A binder for this site on holo-ACP synthase from Microbacteriaceae has a mixed chemical problem to solve. Acidic and basic side chains lie among aromatic rings, spread over helices, strands and loops, so one small protein must cover greasy surface without stranding charges away from water. Every structure and binding effect described here is predicted by computation, not measured in a laboratory.

The target sequence is: MGTDRVTQREVQVRVGCDVQSIIDIREGLVDFGDRYLRRILSDAERASIVGDVTDASVVRYTAGRFAAKEAVFKILRWGPEQAFGWPDIEILADTVGAPTVRLTAPAEALALGEGIEEISVSISHATPFAFAVATALVATRRSAAVGSGVDE

The starting design, a 72-residue minibinder, is: SIREYPKAIWYLAMAHKGKKHTEEEKQEILNRFRPILRKLFRELDPEISEDDLRKDVETAAWILWKGVEKPQ

Folding the sequences together gives this model.
């Protein structure tokens, strides 16, 4: 076969991070209750909440998830033209309790269009803040051929 | 189009982000968010009750304000 075209796949790492005030989260929960939660957390994320929405554990959980969602938004390079929000970036615990990222259909479409292959998050708390870091692998495909027909 | 309301909110928020605000300035900014949010939520749910609409607008405005207030 005389074709000597080689398609090379390049991958870049993208990073996003965010800090949330646990005090601000508590104020939102005290002032607005479940309406506050529903604007930030998906149904799946809210299903794991047990007890009063103002309990310290719920406040910390919400703060960590909010920070993670914001970090992922930076990975996605989200803008106001996008028709999805915080609940569309789900931060779900795996079988050992580590956070994982699940995107709903509109968020997943943006990620696919950006060449984002994998998003990971880590969440940490240091009172009075919650911190999250998100990383992603981004495929950059070279559309132009590398190398021309050199064989002859 | 309905996409105009989220864009207007975004640019309004960005114009004020990272600045110190007096309580009076905070209320002025919130008062600019509220009518845009009200129009957006009414268009998304034309059957929304006035009470639910008011509560949704206040909740969303507060969340947006906290984003504006947050240091860069």
């Amino acid at each position: 076969m005389g074709t000597d075209r080689v398609t090379q796949r390049e991958v870049q790492v993208r990073v996003g991070c965010d800090v949330q005030s646990i005090i601000d989260i508590r104020e939102g929960l005290v002032d607005f209750g479940d309406r506050y939660l529903r604007r930030i957390l998906s149904d799946a994320e809210r299903a794991s909440i047990v007890g009063d929405v103002t309990d310290a554990s719920v406040v910390r959980y919400t703060a960590g998830r909010f920070a993670a969602k914001e970090a992922v938004f930076k990975i996605l390079r989200w803008g106001p033209e996008q028709a999805f929000g915080w609940p569309d970036i789900e931060i779900l615990a795996d079988t050992v309790g580590a956070p994982t990222v699940r995107l709903t259909a509109p968020a997943e479409a943006l990620a696919l269009g950006e060449g984002i292959e994998e998003i990971s998050v880590s969440i940490s708390h240091a009172t009075p803040f919650a911190f999250a870091v998100a990383t992603a692998l981004v495929a950059t495909r070279r559309s132009a051929a590398v190398g021309s027909g050199v064989d002859e | 189009s309905i996409r105009e309301y989220p864009k207007a909110i975004w640019y309004l928020a960005m114009a004020h982000k990272g600045k110190k605000h007096t309580e009076e300035e905070k209320q002025e900014i919130l008062n600019r968010f509220r009518p845009i949010l009200r129009k957006l939520f009414r268009e998304l749910d034309p059957e929304i009750s006035e009470d639910d609409l008011r509560k949704d607008v206040e909740t969303a405005a507060w969340i947006l304000w906290k984003g504006v207030e947050k240091p860069q």

The binder's third helix lies along the target's helical face, its first helix meets the loop around target P80, and its second reaches target R39. Each mutant is compared with the parent, meaning the best design so far.

True or false: swapping K to Q at position 70 changes binding very little. False; predicted binding deteriorates. In the binder's tail, K70 forms a salt bridge with target D18 and a hydrogen bond to the backbone of V19. Neutral glutamine keeps only the hydrogen bond, suggesting that the charge matters.

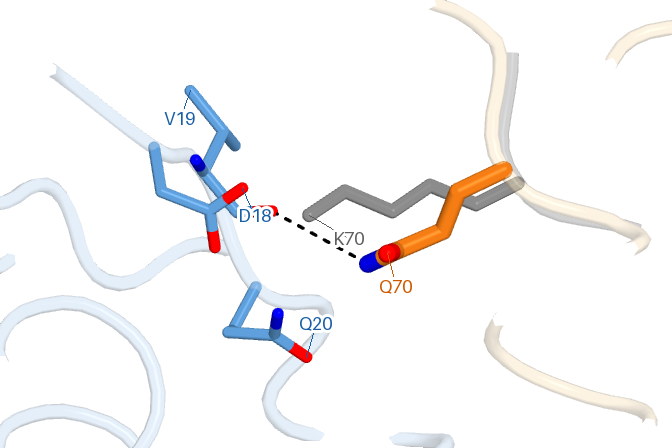
K to Q at position 70 near target D18, V19 and Q20, with the old side chain gray, the new one orange and target residues blue. The close-ups each come from a single predicted structure, whose polar contacts are dashed; the text goes by what most predictions agree on, which may be fewer bonds.

If the binder carried W to E at position 62 and K to R at position 70, would it bind more strongly? No, it is predicted to weaken greatly, with no reliable placement on the target. The parent's W62 covers target E27, G28, F32 and Y36. Replacing that ring with an acid beside E27 is a plausible cause, but the two swaps cannot be separated.

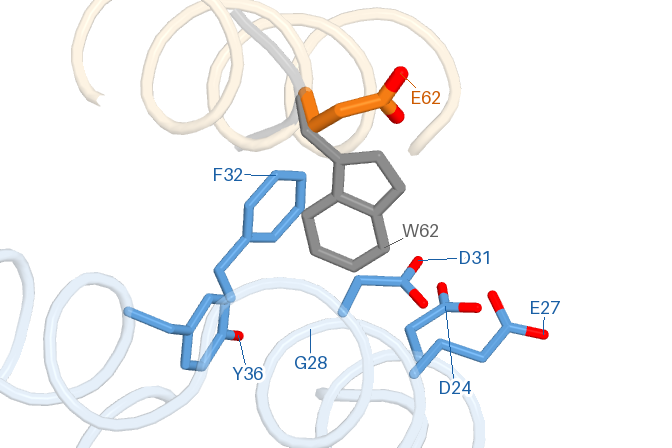
W to E at position 62, overlaid on the parent's pose, near target E27, G28, F32 and Y36.

Could you check whether W to V at position 10 gives the target a stronger partner? The prediction is a far weaker one, whose position is uncertain. W10 in the first helix rests against target W78 and P80, and valine is probably too short to take its place.

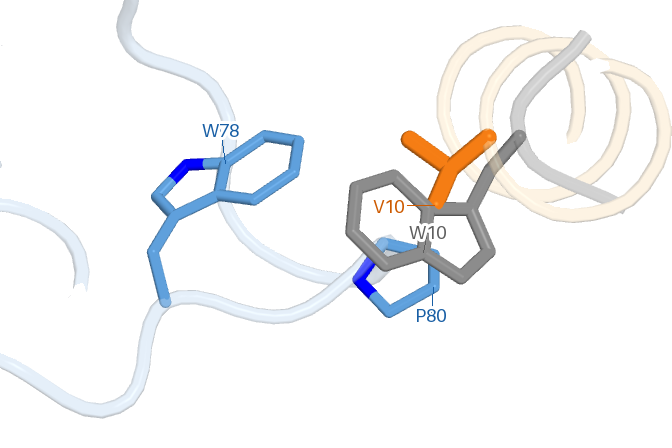
W to V at position 10, with target W78 and P80.

Might the mutant with E to P at position 58 bind more poorly? Yes, much poorer binding is expected, and no dependable complex emerges. E58 only grazes target F32, so the likelier problem is proline disrupting the third helix, which carries much of the interface.

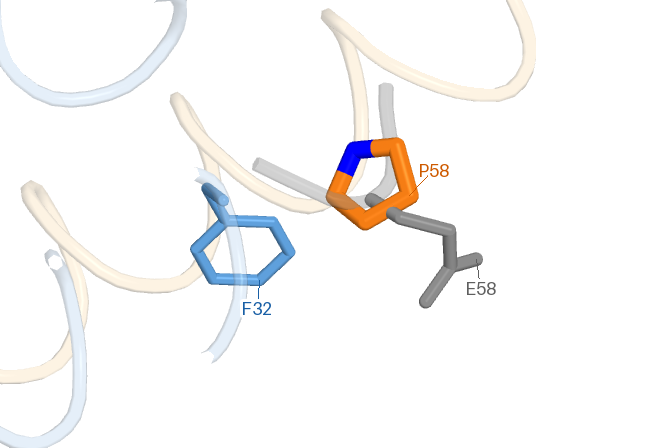
E to P at position 58, with target F32.

Does P to K at position 6 make the association less stable? No, the modelled association becomes more stable. P6 brushes target P80, whereas lysine brushes Q82, A83 and F84. Elsewhere, binder I63 gains target I40 and binder R3 leaves A83. These light contacts hardly explain the gain, though lysine may suit the first helix better. This mutant becomes the parent.

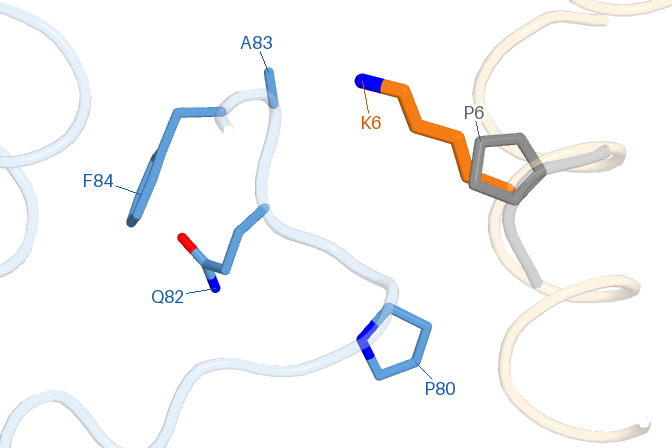
P to K at position 6, with target P80, Q82, A83 and F84.

True or false: A to M at position 60 makes little difference to binding. False; predicted binding improves. Alanine in the third helix touches only target R39, while the long, flexible methionine also reaches F84 and W86. Binder K6, I9 and L40 now pack against F84 too. Enclosing that ring seems to outweigh losing binder K7's salt bridge to E81 and binder W10's contact with W78. The swap joins K6 in the parent.

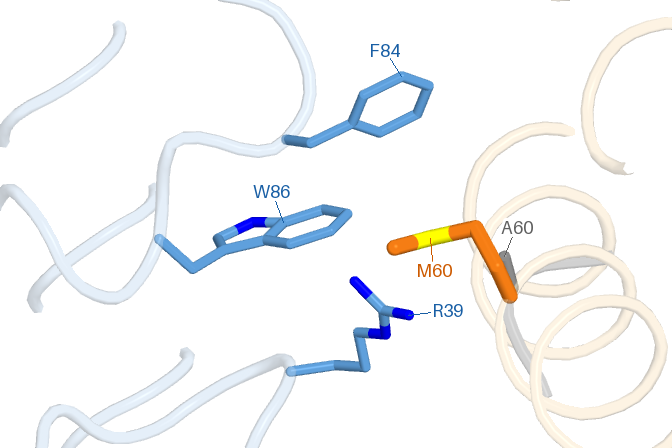
A to M at position 60, with target R39, F84 and W86.

Would the binder hold on more tightly with T to W at position 59? No, predicted binding falls sharply, leaving no trustworthy pose. T59 nestles among target F32, R35 and Y36, where there is probably no room for tryptophan.

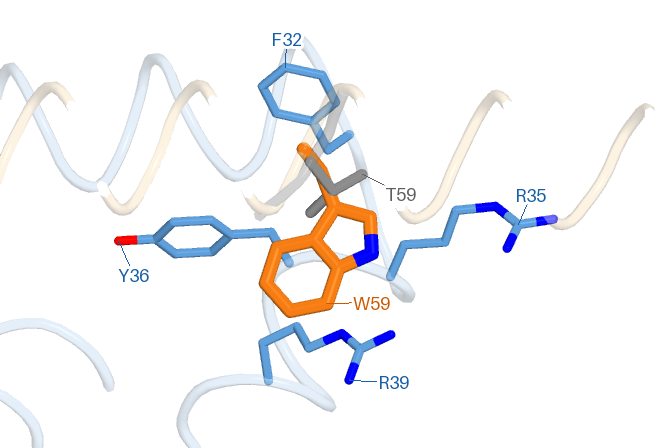
T to W at position 59, overlaid on the parent's pose, near target F32, R35, Y36 and R39.

Does the target get a stronger partner from D to Q at position 56? No, a far weaker one in the prediction, with no convincing fit. D56 in the third helix forms salt bridges with target R35 and R39. Glutamine is polar but cannot balance their charge, which likely accounts for the loss.

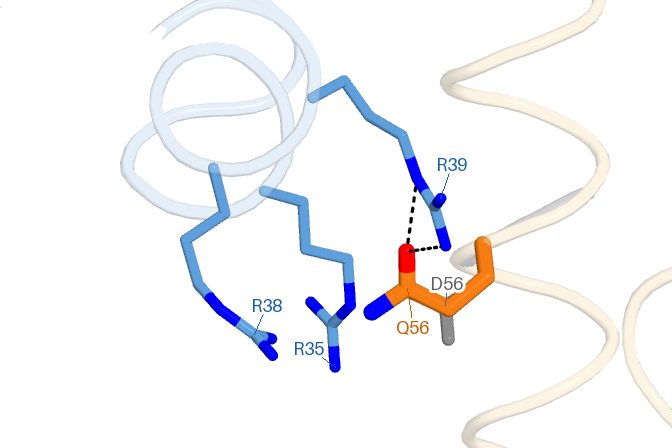
D to Q at position 56, with target R35, R38 and R39.

Might K to G at position 66 be expected to weaken binding? Yes, and by a wide margin. Binder K66 lies against target D24 and forms a salt bridge with it. Glycine makes no lasting contact, and binder W62 loses D24 as well. Glycine may also loosen the helix.

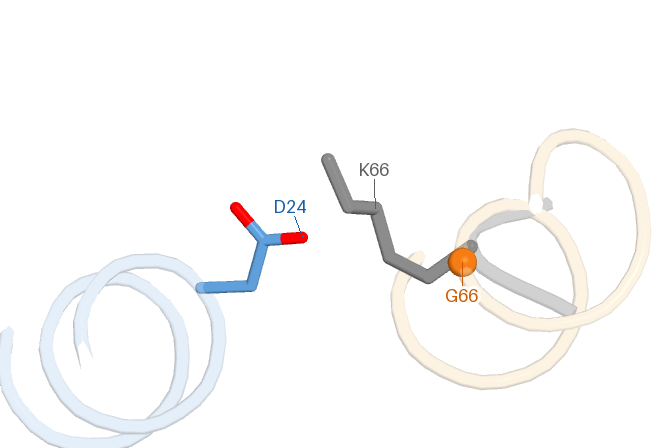
K to G at position 66, with target D24.

Do L to E at position 44 and W to Y at position 62 together destabilize the association? No, it is predicted to become more stable. Tyrosine keeps tryptophan's packing against target E27, G28, F32 and Y36, and adds hydrogen bonds to E27 and the D24 backbone. Neither residue at position 44 has a steady target contact. Binder L37 gains F84, while binder D56 loses its bridge to R39. Tyrosine's polar tip is an attractive explanation, but neither swap is tested alone. Both pass into the parent.

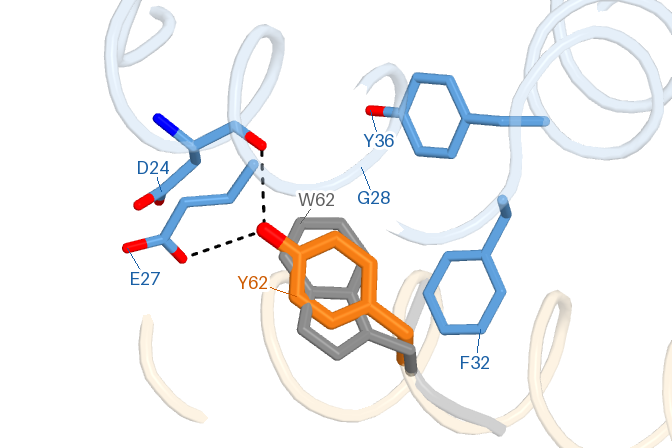
W to Y at position 62, with target D24, E27, G28, F32 and Y36.

True or false: K to R at position 66 with K to I at position 70 leaves binding nearly unchanged. False; computed binding deteriorates greatly. Arginine still touches target D24 but lacks the salt bridge, despite its charge. Isoleucine gives up both D18 and V19, and binder Y62 loses its hydrogen bond to E27. Either swap could contribute.

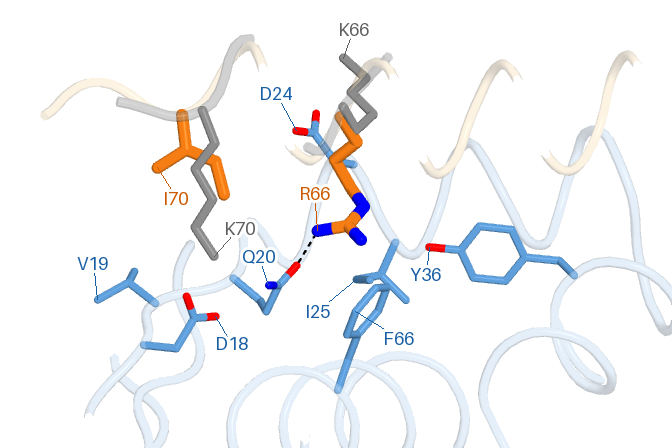
K to R at position 66 and K to I at position 70, near target D18, V19 and D24.

If the binder carried P to G at position 35, would binding get stronger? No, it is predicted to stay about the same. Neither residue at this second-helix position holds any contact with the target, and the only addition is binder D56 packing against target R35. The parent keeps its proline.

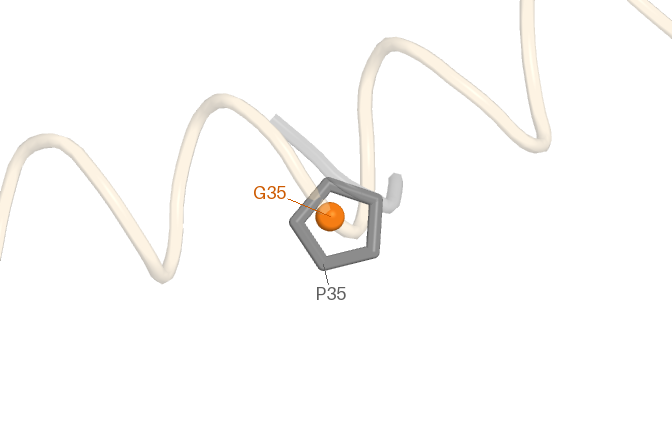
P to G at position 35, with no target residue near enough to draw.

Could you check whether L to F at position 37 makes a stronger partner? It makes a weaker one, as modelled. L37 in the second helix touches target F84, but phenylalanine does not. Binder K6, I9 and L40 lose F84 too, although D56 regains its bridge to R39. The larger ring apparently upsets the cluster around F84.

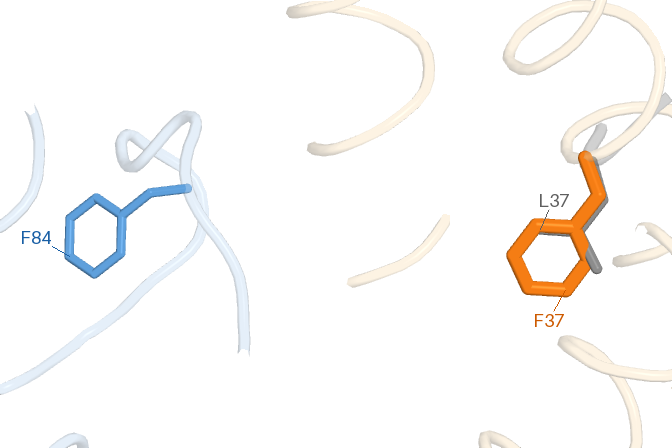
L to F at position 37, with target F84.

Might L to P at position 37 bind more poorly than the parent? Yes, far poorer binding is expected. Proline also misses target F84, and the first helix loses the contacts of I9 with F84, K6 with A83 and R3 with E81. Leucine's shape seems to matter here, and proline may additionally distort the helix.

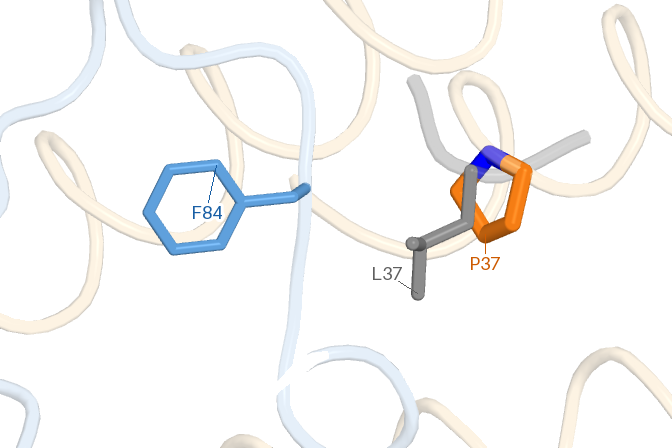
L to P at position 37, with target F84.

Does combining F to G at position 41 with K to M at position 66 make the association less stable? Yes, much less stable in the prediction. Glycine abandons F41's packing against target R39. Methionine touches target D24, I25 and F66 but cannot form lysine's salt bridge. Binder D56 recovers R39, while R3, K6 and L37 lose contacts along the target loop. Blame cannot be assigned to either swap alone.

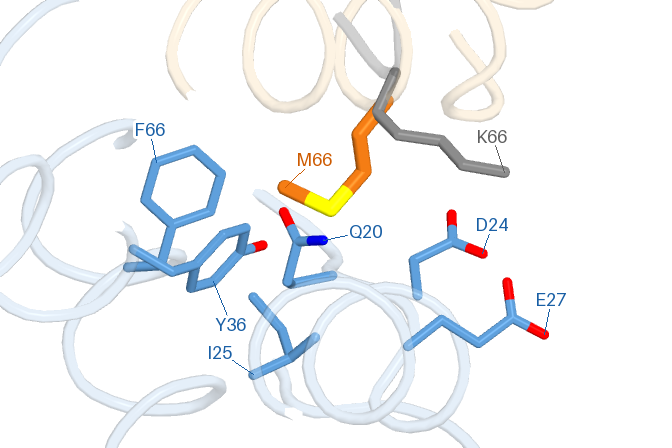
K to M at position 66, near target D24, I25 and F66.

True or false: K to Y at position 7 with M to E at position 60 barely changes binding. False; predicted binding worsens. Tyrosine adds target E81 to lysine's contact with P80. Glutamate gains a salt bridge with target R39 but gives up methionine's contacts with F84 and W86. Binder K6 loses A83 and F84, and R3 loses its bridge to E81. Lost aromatic packing may be responsible, though the swaps arrive together.

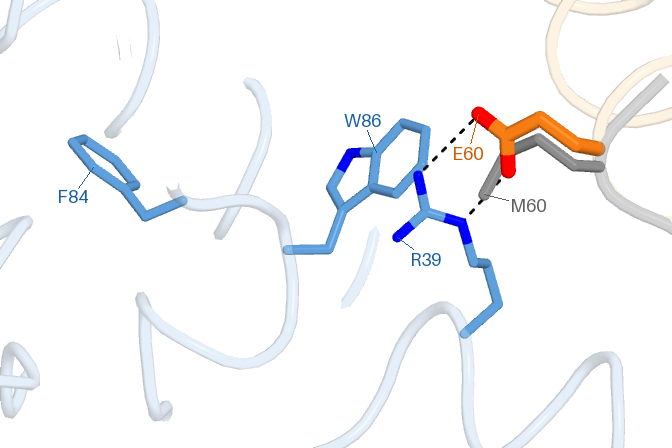
M to E at position 60, with target R39, F84 and W86.

Would T to Y at position 59 strengthen binding? No, it is predicted to weaken drastically, and the mutant cannot be placed with confidence. As with tryptophan, a large ring probably overfills the space that threonine occupies among target F32, R35 and Y36.

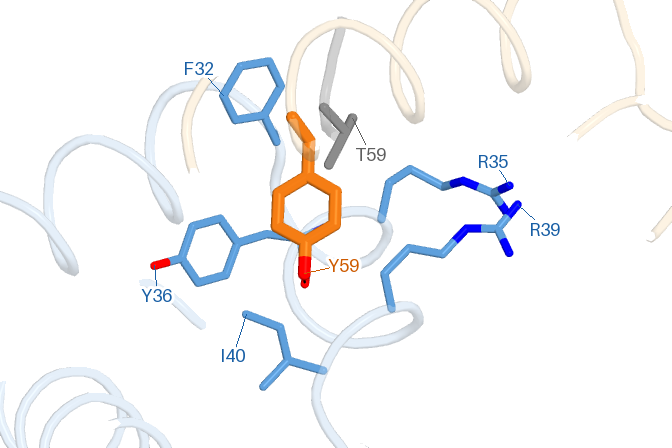
T to Y at position 59, with target F32, R35, Y36, R39 and I40.

Can you tell whether L to F at position 40 gives the target a stronger partner? The prediction is an equivalent one. Both side chains pack against target F84, so this second-helix position seems to tolerate a ring. Binder K6 gains a hydrogen bond to the E81 backbone and D56 a bridge to R39, with no clear benefit. The parent keeps leucine.

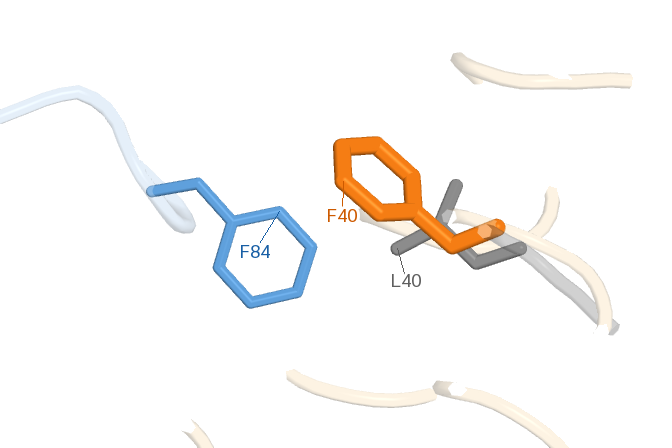
L to F at position 40, with target F84.

The best design carries P to K at position 6, L to E at position 44, A to M at position 60 and W to Y at position 62. It is predicted to bind far better than the starting design, with a confidently modelled interface.

Its sequence is: SIREYKKAIWYLAMAHKGKKHTEEEKQEILNRFRPILRKLFREEDPEISEDDLRKDVETMAYILWKGVEKPQ

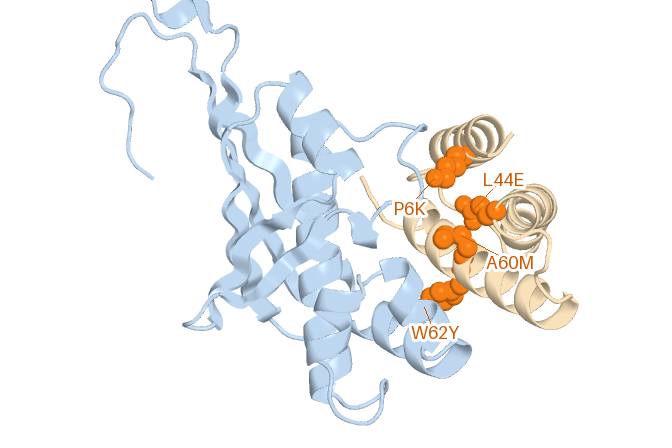
The final complex, with the target pale blue, the binder pale orange and side chains that differ from the start as orange spheres.

For this target, the predictions favor a third helix that matches charges and fits closely. That means aspartate at binder position 56 facing target R35, and lysines at 66 and 70 facing target D24 and D18. Between them, position 59 suits compact threonine, and position 62 an aromatic ring over target F32 and Y36, with tyrosine in the best design.

The predictions also favor enclosing target F84, with methionine at binder position 60, leucine at 37 and leucine or phenylalanine at 40. In the first helix, they prefer lysine to proline at 6 and keep tryptophan at 10 against target P80. They argue against neutralizing the paired charges, shrinking W10, placing large rings at 37 or 59, and putting proline into the helices at 37 or 58.